Engineer: The target is a PadR-family transcription regulator N-terminal domain-containing protein, with this sequence: MATDRRASWLKGVLDLLVLSCLTEGESYGYAIAHTLDAAGLGHIKGGTLYPVLNRLEEAGLVRAEFRAAERGPGRRYYRLTDEGRATLRHQSAQWETFQDSVRRVLTTPGGER

The starting design is a 79-residue minibinder: SSDEELLAGIKTEYSIEEQISLLHDYLQYHRNDETKKLRKMAKKAMKAFDDDDIEKAKKRLKKLYKAMEEYLEEQRKKQ

Folding the sequences together gives this model.
């Protein structure tokens, strides 16, 4: 029965995590996937990540620009818009409250009040 | 040309996953009717990699590189 549930759990929060990867500057899809993997969230499939990035762009939460490099291949860089920053702050606060509630249920075996 | 040199560098300097990501970004930037087939081929390589079928991903990348070389040659002739 032991399976890696990270992909299932990420479905509800991945948009938020992708926005969070952009708080300290612009980034690109491959780098975003590796940042999340390095944080212990597992390999993020390209077929999952790029639709998220497209959805965020369509919603006006990120802006994308292709950048040619002086050396090496160019990449499509994403950055937060003002609306994206506001959404990130709001949804991060909501997630913190939700996470606390889940933690209380998981760590309060029946009897503690 | 410089694009052909770029493709050769991608093949030799990057992992299969990063090659797929780089080609995806390139083809998204050059989005038009002439790159539609190439974009579909890149998506198929990505799906094979996502499914952990590395040999299939490699085969699909090889086909994509060949098709991209043909595309770049046609673009050069339009100069």
């Amino acid at each position: 029965m032991a399976t890696d549930r990270r992909a299932s759990w990420l479905k509800g929060v991945l948009d938020l995590l992708v926005l969070s990867c952009l708080t300290e500057g612009e980034s690109y899809g491959y780098a975003i996937a590796h940042t999340l993997d390095a944080a212990g969230l597992g390999h993020i499939k390209g077929g999952t990540l790029y639709p998220v990035l497209n959805r965020l762009e369509e919603a006006g939460l990120v802006r994308a620009e292709f950048r040619a490099a002086e050396r090496g291949p160019g990449r499509r860089y994403y950055r937060l818009t003002d609306e994206g920053r506001a959404t990130l702050r709001h949804q991060s606060a909501q997630w913190e409250t939700f996470q606390d509630s889940v933690r209380r249920v998981l760590t309060t075996p029946g009897g503690e009040r | 040309s410089s694009d052909e040199e770029l493709l050769a560098g991608i093949k030799t300097e990057y992992s299969i996953e990063e090659q797929i990501s780089l080609l995806h970004d390139y083809l998204q930037y050059h989005r038009n009717d002439e790159t539609k087939k190439l974009r579909k081929m890149a998506k198929k390589a990505m799906k094979a990699f996502d499914d952990d079928d590395i040999e299939k991903a490699k085969k699909r990348l090889k086909k994509l590189y060949k098709a991209m070389e043909e595309y770049l040659e046609e673009q050069r002739k339009k100069q």

Where do they meet?

Analyst: The structures and binding effects here are model predictions, not experimental findings. The binder's second helix runs across target Y30, Y50, F66, R75 and R76. Its first helix and the following loop cover target loop residue P73, while its third helix meets target K45, G46, G47 and Y50.

Engineer: Step 1 makes Y14D and S21D in the binder. Loop residue Y14 rests on target P73, and S21, in helix 2, touches target Y30 and hydrogen-bonds to target Y50. What happens?

Analyst: The pair is predicted to weaken binding greatly. D14 has no stable contact, and D21 keeps Y30 but loses the hydrogen bond. Binder E17 gains a bond to target H43, while binder D25 stops packing on R75. Carboxylates probably suit these ring-lined spots poorly.

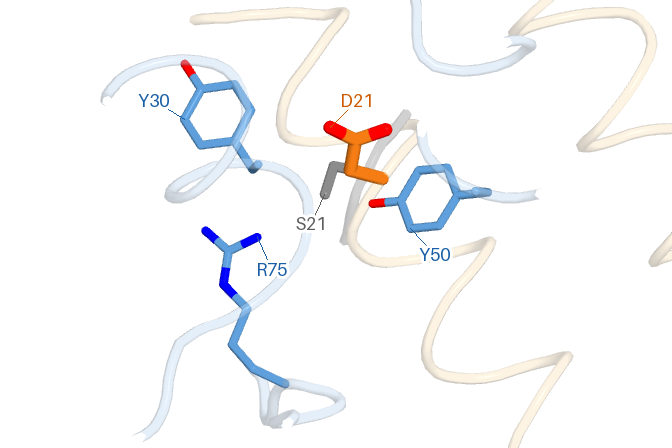
S21D beside target Y30, Y50 and R75, with the old side chain gray, the new one orange and target residues blue. In every panel, a dashed line is a polar contact in that particular model; the text follows the consensus of the predictions, so the two can differ.

Engineer: Step 2 combines E18R, L22G and D50S. In helix 2, E18 touches target Y30 and salt-bridges to R75, and L22 lies against target P73 and R75. Binder D50, in helix 3, touches target K45 and hydrogen-bonds to the G46 and G47 backbone.

Analyst: This is expected to hurt badly. No reliable bound arrangement emerges, so new contacts are unknown. Plausibly, arginine repels R75, glycine leaves a hollow, and serine falls short of the backbone.

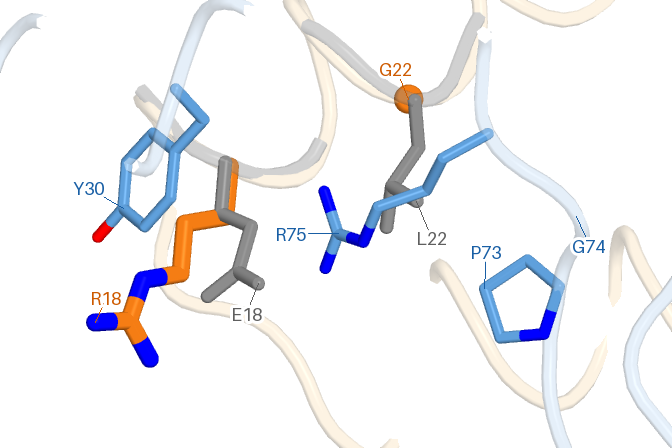
E18R and L22G overlaid on the earlier pose, near target Y30, P73 and R75.

Engineer: Step 3 tries E18T, S21W and D25L. Binder E18 pairs with target R75, S21 bonds to target Y50, and D25, mid-helix 2, lies against target R75 and R76 and bonds to the R76 backbone.

Analyst: Together they are predicted to weaken binding sharply, and the binder's placement becomes uncertain. Two acids disappear beside the arginines, and tryptophan may be too large for serine's space.

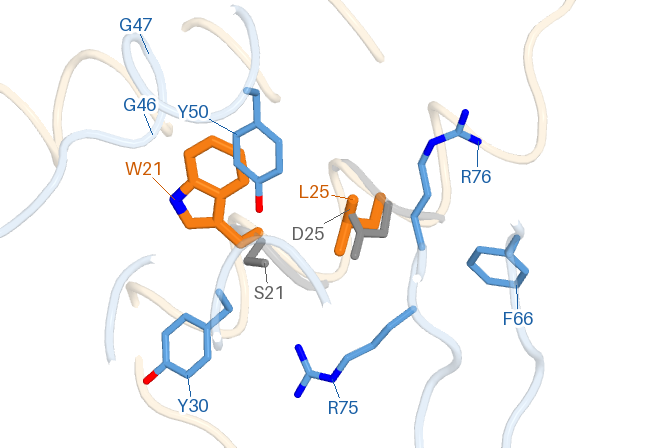
D25L and S21W on the earlier pose, with target Y30, Y50, R75 and R76.

Engineer: What about D25N and M46Y in step 4? Binder D25 holds the target R76 backbone, and M46, in helix 3, sits against target G46 and Y50.

Analyst: They are expected to hurt a great deal, leaving no trustworthy pose. Asparagine keeps aspartate's shape without its charge, and a rigid tyrosine may not fit where methionine bends. Either could be responsible.

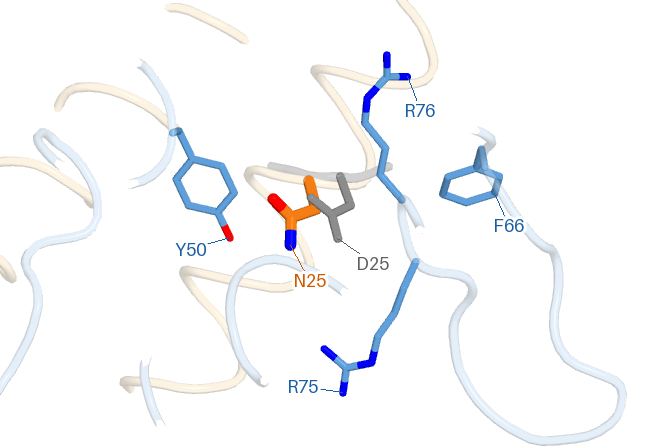
D25N superimposed on the earlier pose, near target F66, R75 and R76.

Engineer: Step 5 pairs Y14D with L22M. Both original binder residues touch target P73, and L22 also reaches R75.

Analyst: The combination is predicted to weaken binding severely. M22 keeps leucine's partners, but D14 makes no lasting contact and binder L6 comes off P73. As in step 1, uncovering that proline is a possible cause.

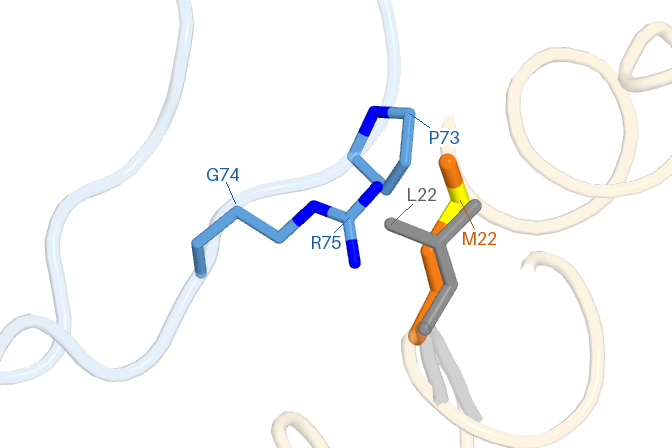
L22M beside target P73, G74 and R75.

Engineer: Step 6 brings S21Q, D25N and Y29F, all in helix 2. Binder S21 bonds to target Y50, D25 to the target R76 backbone, and Y29 leans on target F66.

Analyst: These are expected to hurt heavily, with no convincing complex. D25N recurs, which casts suspicion on the lost charge, though the longer glutamine or missing tyrosine hydroxyl could contribute.

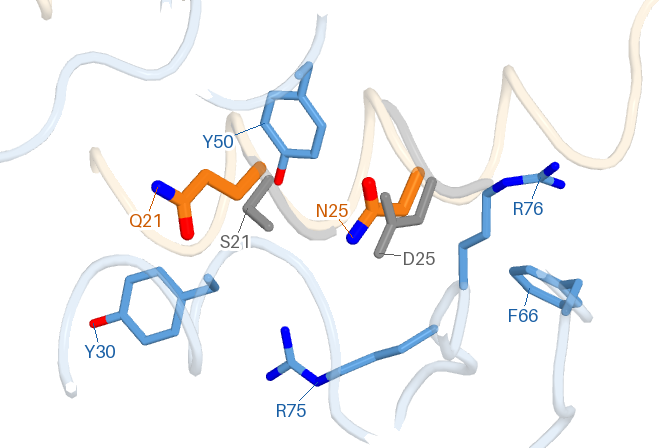
D25N and S21Q placed on the earlier pose, with target Y30, Y50, R75 and R76.

Engineer: In step 7 come L6R, E17R and E18I. Binder L6, in helix 1, touches target P73. E17, in helix 2, touches target Y30 and bonds to H34, and E18 pairs with target R75.

Analyst: The set is predicted to weaken binding drastically, and the docking is unresolved. Removing two acids while adding two arginines probably clashes with this positively charged surface.

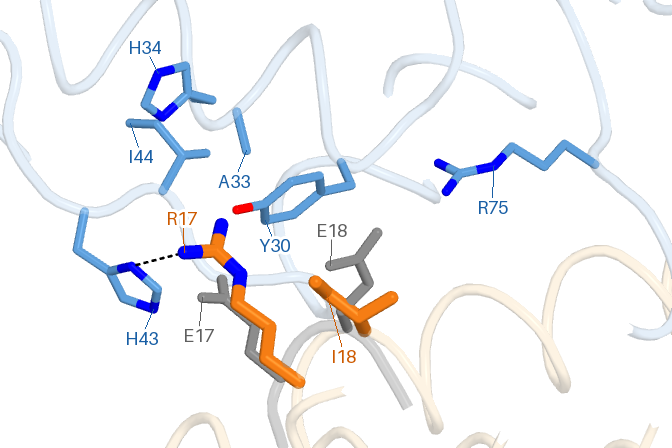
E17R and E18I near target Y30, H34, H43 and R75.

Engineer: Step 8 is E17N, L22S and D25S. The original binder residues meet target Y30 and H34, P73 and R75, and R75 and R76, respectively.

Analyst: This is expected to hurt greatly, and no dependable pose appears. Smaller neutral side chains likely give up both packing and charge attraction.

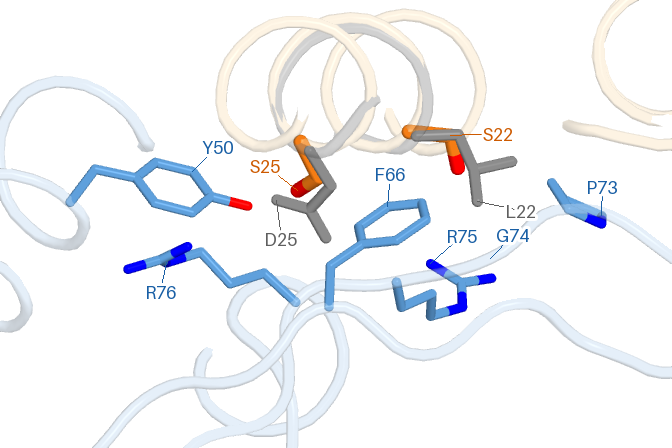
D25S and L22S overlaid on the earlier pose, near target P73, R75 and R76.

Engineer: Step 9 exchanges acids, with E17D and D50E. Binder E17 bonds to target H34, and D50 to the target G46 and G47 backbone. Does length matter?

Analyst: It appears to, since the pair is predicted to weaken binding markedly and cannot be placed with confidence. Charge is unchanged, so reach may matter at one or both positions. Backbone hydrogen bonds demand fairly exact geometry.

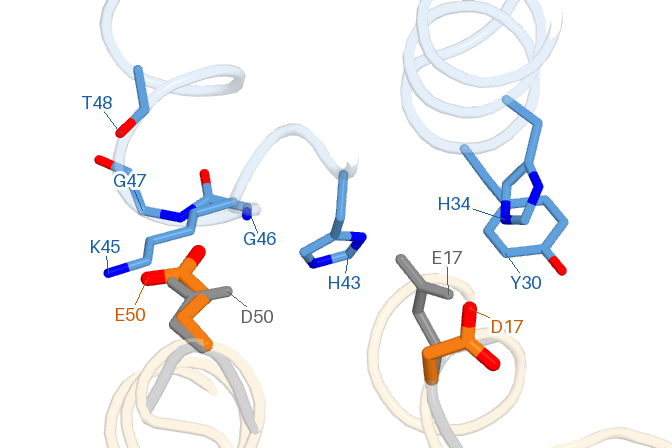
D50E and E17D on the earlier pose, with target Y30, H34, G46 and G47.

Engineer: Step 10 applies E18R, Y26Q and D50A. Binder E18 pairs with target R75, Y26 in helix 2 grazes target F66, and D50 bonds to the backbone of the target glycines.

Analyst: They are expected to hurt substantially, again without a credible pose. Arginine would face a like charge, and alanine's side chain cannot hydrogen-bond, so two anchors are probably lost.

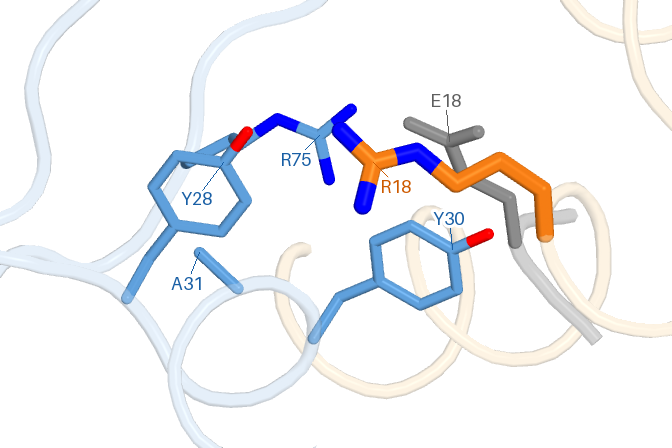
E18R superimposed on the earlier pose, near target Y30 and R75.

Engineer: And step 11, with L6R, Y26I and F49M? Binder L6 rests on target P73, while Y26 and helix 3 residue F49 only brush target F66 and H43, respectively.

Analyst: These are predicted to weaken binding by a wide margin. I26 does pack on F66, but R6 leaves P73 and merely skims target G72, M49 has no consistent contact, and binder D25 loses its packing on R75. Reduced proline coverage may contribute, as may removing aromatics that support the binder's fold.

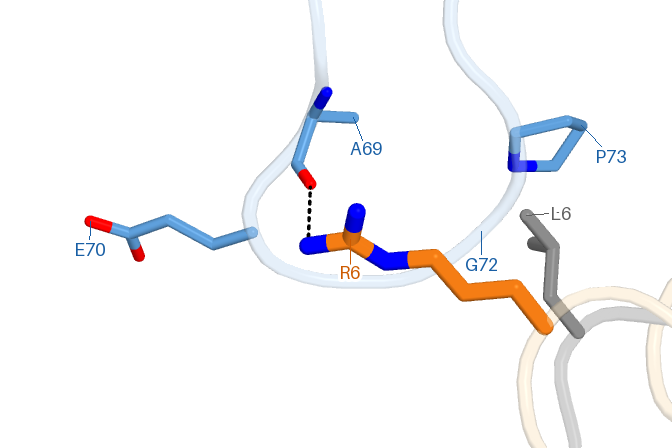
L6R near target A69, E70, G72 and P73.

Engineer: Step 12 joins E18D and L22M. Binder E18 touches target Y30 and salt-bridges to R75, and L22 touches target P73 and R75.

Analyst: This is expected to hurt, though less than the preceding steps. D18 keeps Y30 and the salt bridge but no longer packs on R75, and M22 keeps both partners. Binder L6, S15 and Y26 gain contacts with target G72, Y30 and P73, respectively, while Y14 leaves P73. Retaining charge and nonpolar bulk may limit the damage.

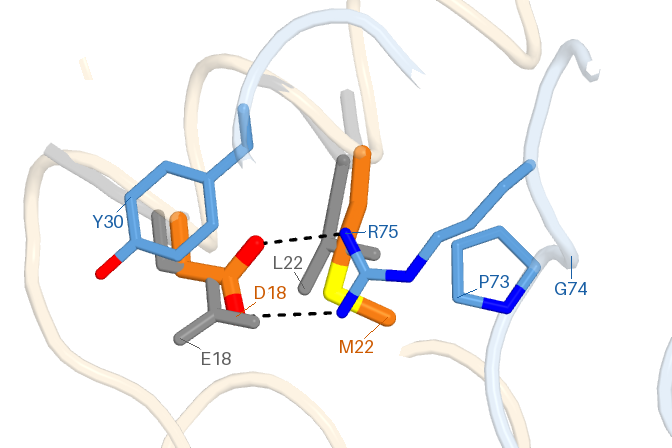
L22M and E18D beside target Y30, P73 and R75.

Engineer: Step 13 makes H24Y and H30V in helix 2. Binder H24 lies against target Y50, and H30 has no regular target contact.

Analyst: The pair is predicted to strengthen binding and becomes the current lead. Y24 stays on Y50, V30 remains off the interface, and binder Y26 now packs on target F66. A larger ring may cover Y50 better, although valine could act through the fold.

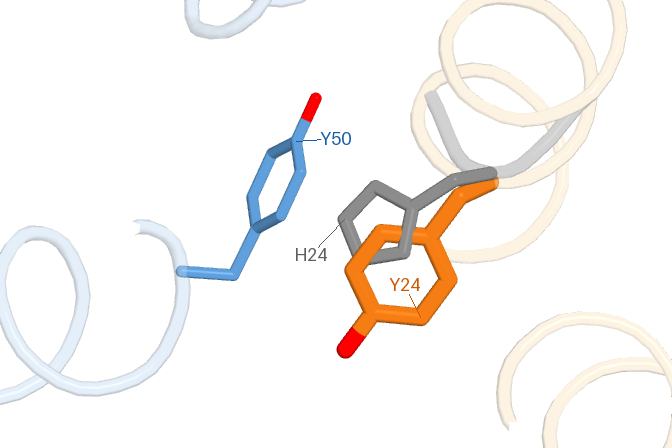
H24Y next to target Y50.

Engineer: Step 14 adds Y14L, L22N and M46Q to that lead. Binder Y14 touches target P73, L22 touches P73 and R75, and M46 touches target G46 and Y50.

Analyst: They are expected to hurt considerably. L14 and N22 still reach P73, but N22 loses R75 and Q46 loses Y50. Binder I10 also slips off P73, and D25 stops packing on R75. Polar amides seem poor replacements for nonpolar packing here.

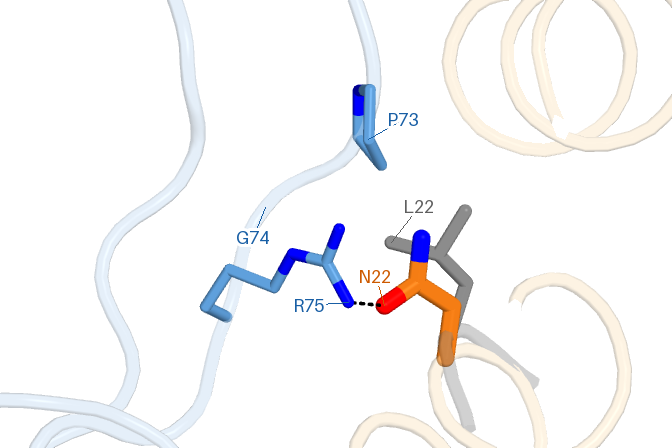
L22N beside target P73, G74 and R75.

Engineer: Step 15 tries A8K, Q28M and E55K. Binder Q28, in helix 2, rests on target R76, while A8 in helix 1 and E55 in helix 4 have no steady partners.

Analyst: Predicted binding is about unchanged, so the current lead stays. M28 keeps R76, and neither lysine engages the target. Binder R31 comes near R76, a like charge, without an evident net penalty.

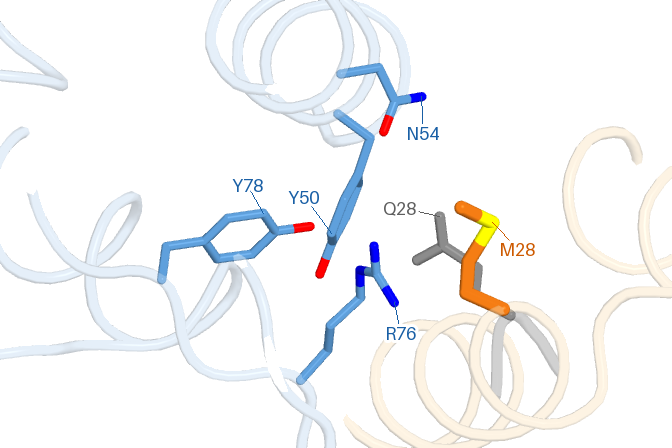
Q28M near target Y50, N54, R76 and Y78.

Engineer: Step 16 repeats A8K and Q28M, now with I54V. Binder I54, in helix 4, is off the interface like A8, and Q28 touches target R76.

Analyst: This is expected neither to help nor to hurt appreciably, and is not kept. M28 again lies on R76, with K8 and V54 uninvolved. Methionine and glutamine seem similarly able to rest along an arginine.

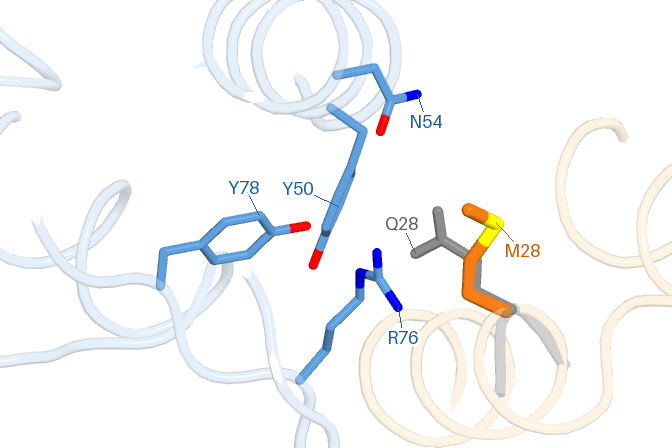
Q28M with target N54, R76 and their neighbours.

Engineer: Step 17 combines S15P, Q28M and A42N. Binder loop residue S15 grazes target Y30, Q28 touches target R76, and A42, in helix 3, has no stable target contact.

Analyst: This set is expected to help and becomes the current lead. The three positions keep much the same contacts. Elsewhere, binder E17 bonds to target H43, Y24 bonds to target N54, and D25 packs on target F66 as Y26 leaves it. Proline may stiffen the start of helix 2. Since Q28M brought no gain in other combinations, S15P or A42N seems the likelier source, but neither is isolated.

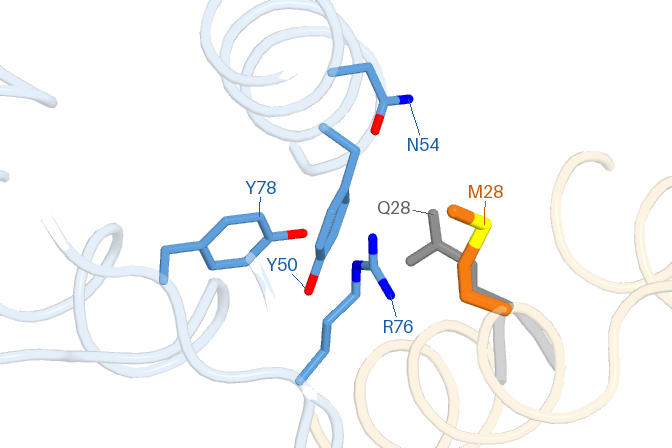
Q28M shown against target Y50, N54 and R76.

Engineer: Step 18 introduces L6Y, E18W and L22Y. Binder L6 touches target P73, E18 touches target Y30 and pairs with R75, and L22 touches P73 and R75.

Analyst: The aromatics are predicted to weaken binding greatly. Both tyrosines keep the old partners, Y6 adds a bond to the target G74 backbone, and W18 packs on and bonds to Y30. However, the R75 salt bridge and binder E17's bond to H43 vanish, and the added bulk apparently cannot compensate.

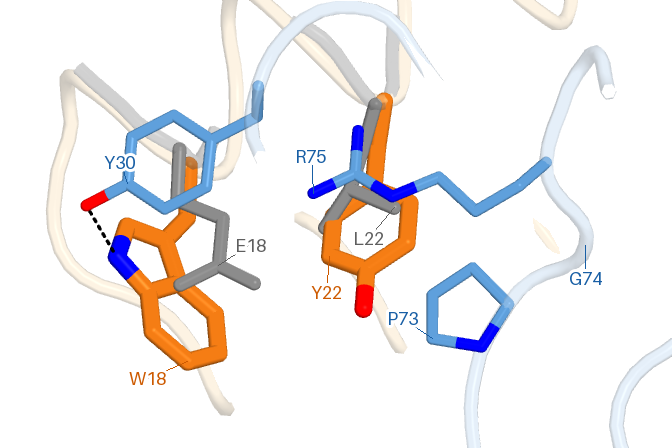
L22Y and E18W beside target Y30, P73, G74 and R75.

Engineer: Step 19 uses E18D, Y29S and D50L. Binder E18 pairs with target R75, Y29 leans on target F66, and D50 bonds to the target G46 and G47 backbone.

Analyst: These are expected to hurt severely, with no reliable pose. E18D is compatible with docking in step 12, so losing the ring or the backbone bonds is the likelier cause.

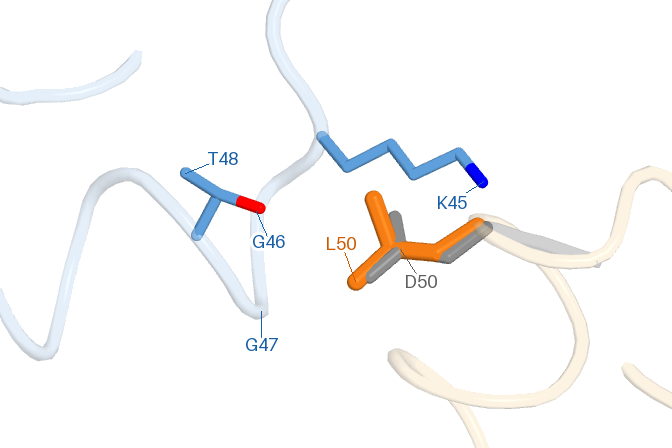
D50L overlaid on the earlier pose, near target K45, G46 and G47.

Engineer: Which design is best overall?

Analyst: The step 17 design, carrying S15P, H24Y, Q28M, H30V and A42N. It is predicted to bind far more strongly than the start, with a confidently modelled interface. Its sequence is: SSDEELLAGIKTEYPIEEQISLLYDYLMYVRNDETKKLRKMNKKAMKAFDDDDIEKAKKRLKKLYKAMEEYLEEQRKKQ

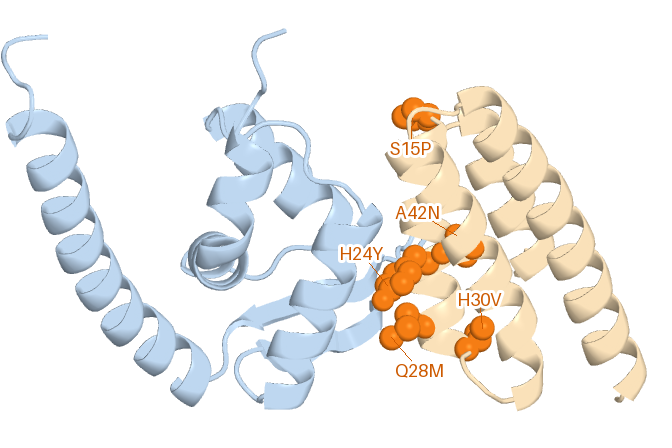
The final complex, with the target pale blue, the binder pale orange and side chains that differ from the start as orange spheres.

Engineer: What does this target want from a binder?

Analyst: The predictions favor acids of the right length: binder E18 for target R75, D25 for the R76 backbone, D50 for the G46 and G47 backbone, and E17 near Y30 and H43. They favor nonpolar cover of target P73 by binder L6, I10, Y14 and L22. Around target Y50, they favor a small hydrogen-bonding S21, a flexible M46 and an aromatic Y24 that also reaches N54. Binder Y29 supplies a ring against target F66, position 28 accepts glutamine or methionine, and proline at 15 may add rigidity.

Avoid neutralizing, reversing or resizing those acids, placing charged or small polar side chains against P73, and trading the salt bridge for bulk. Because every step combines substitutions, these preferences are inferred from patterns rather than established for single residues.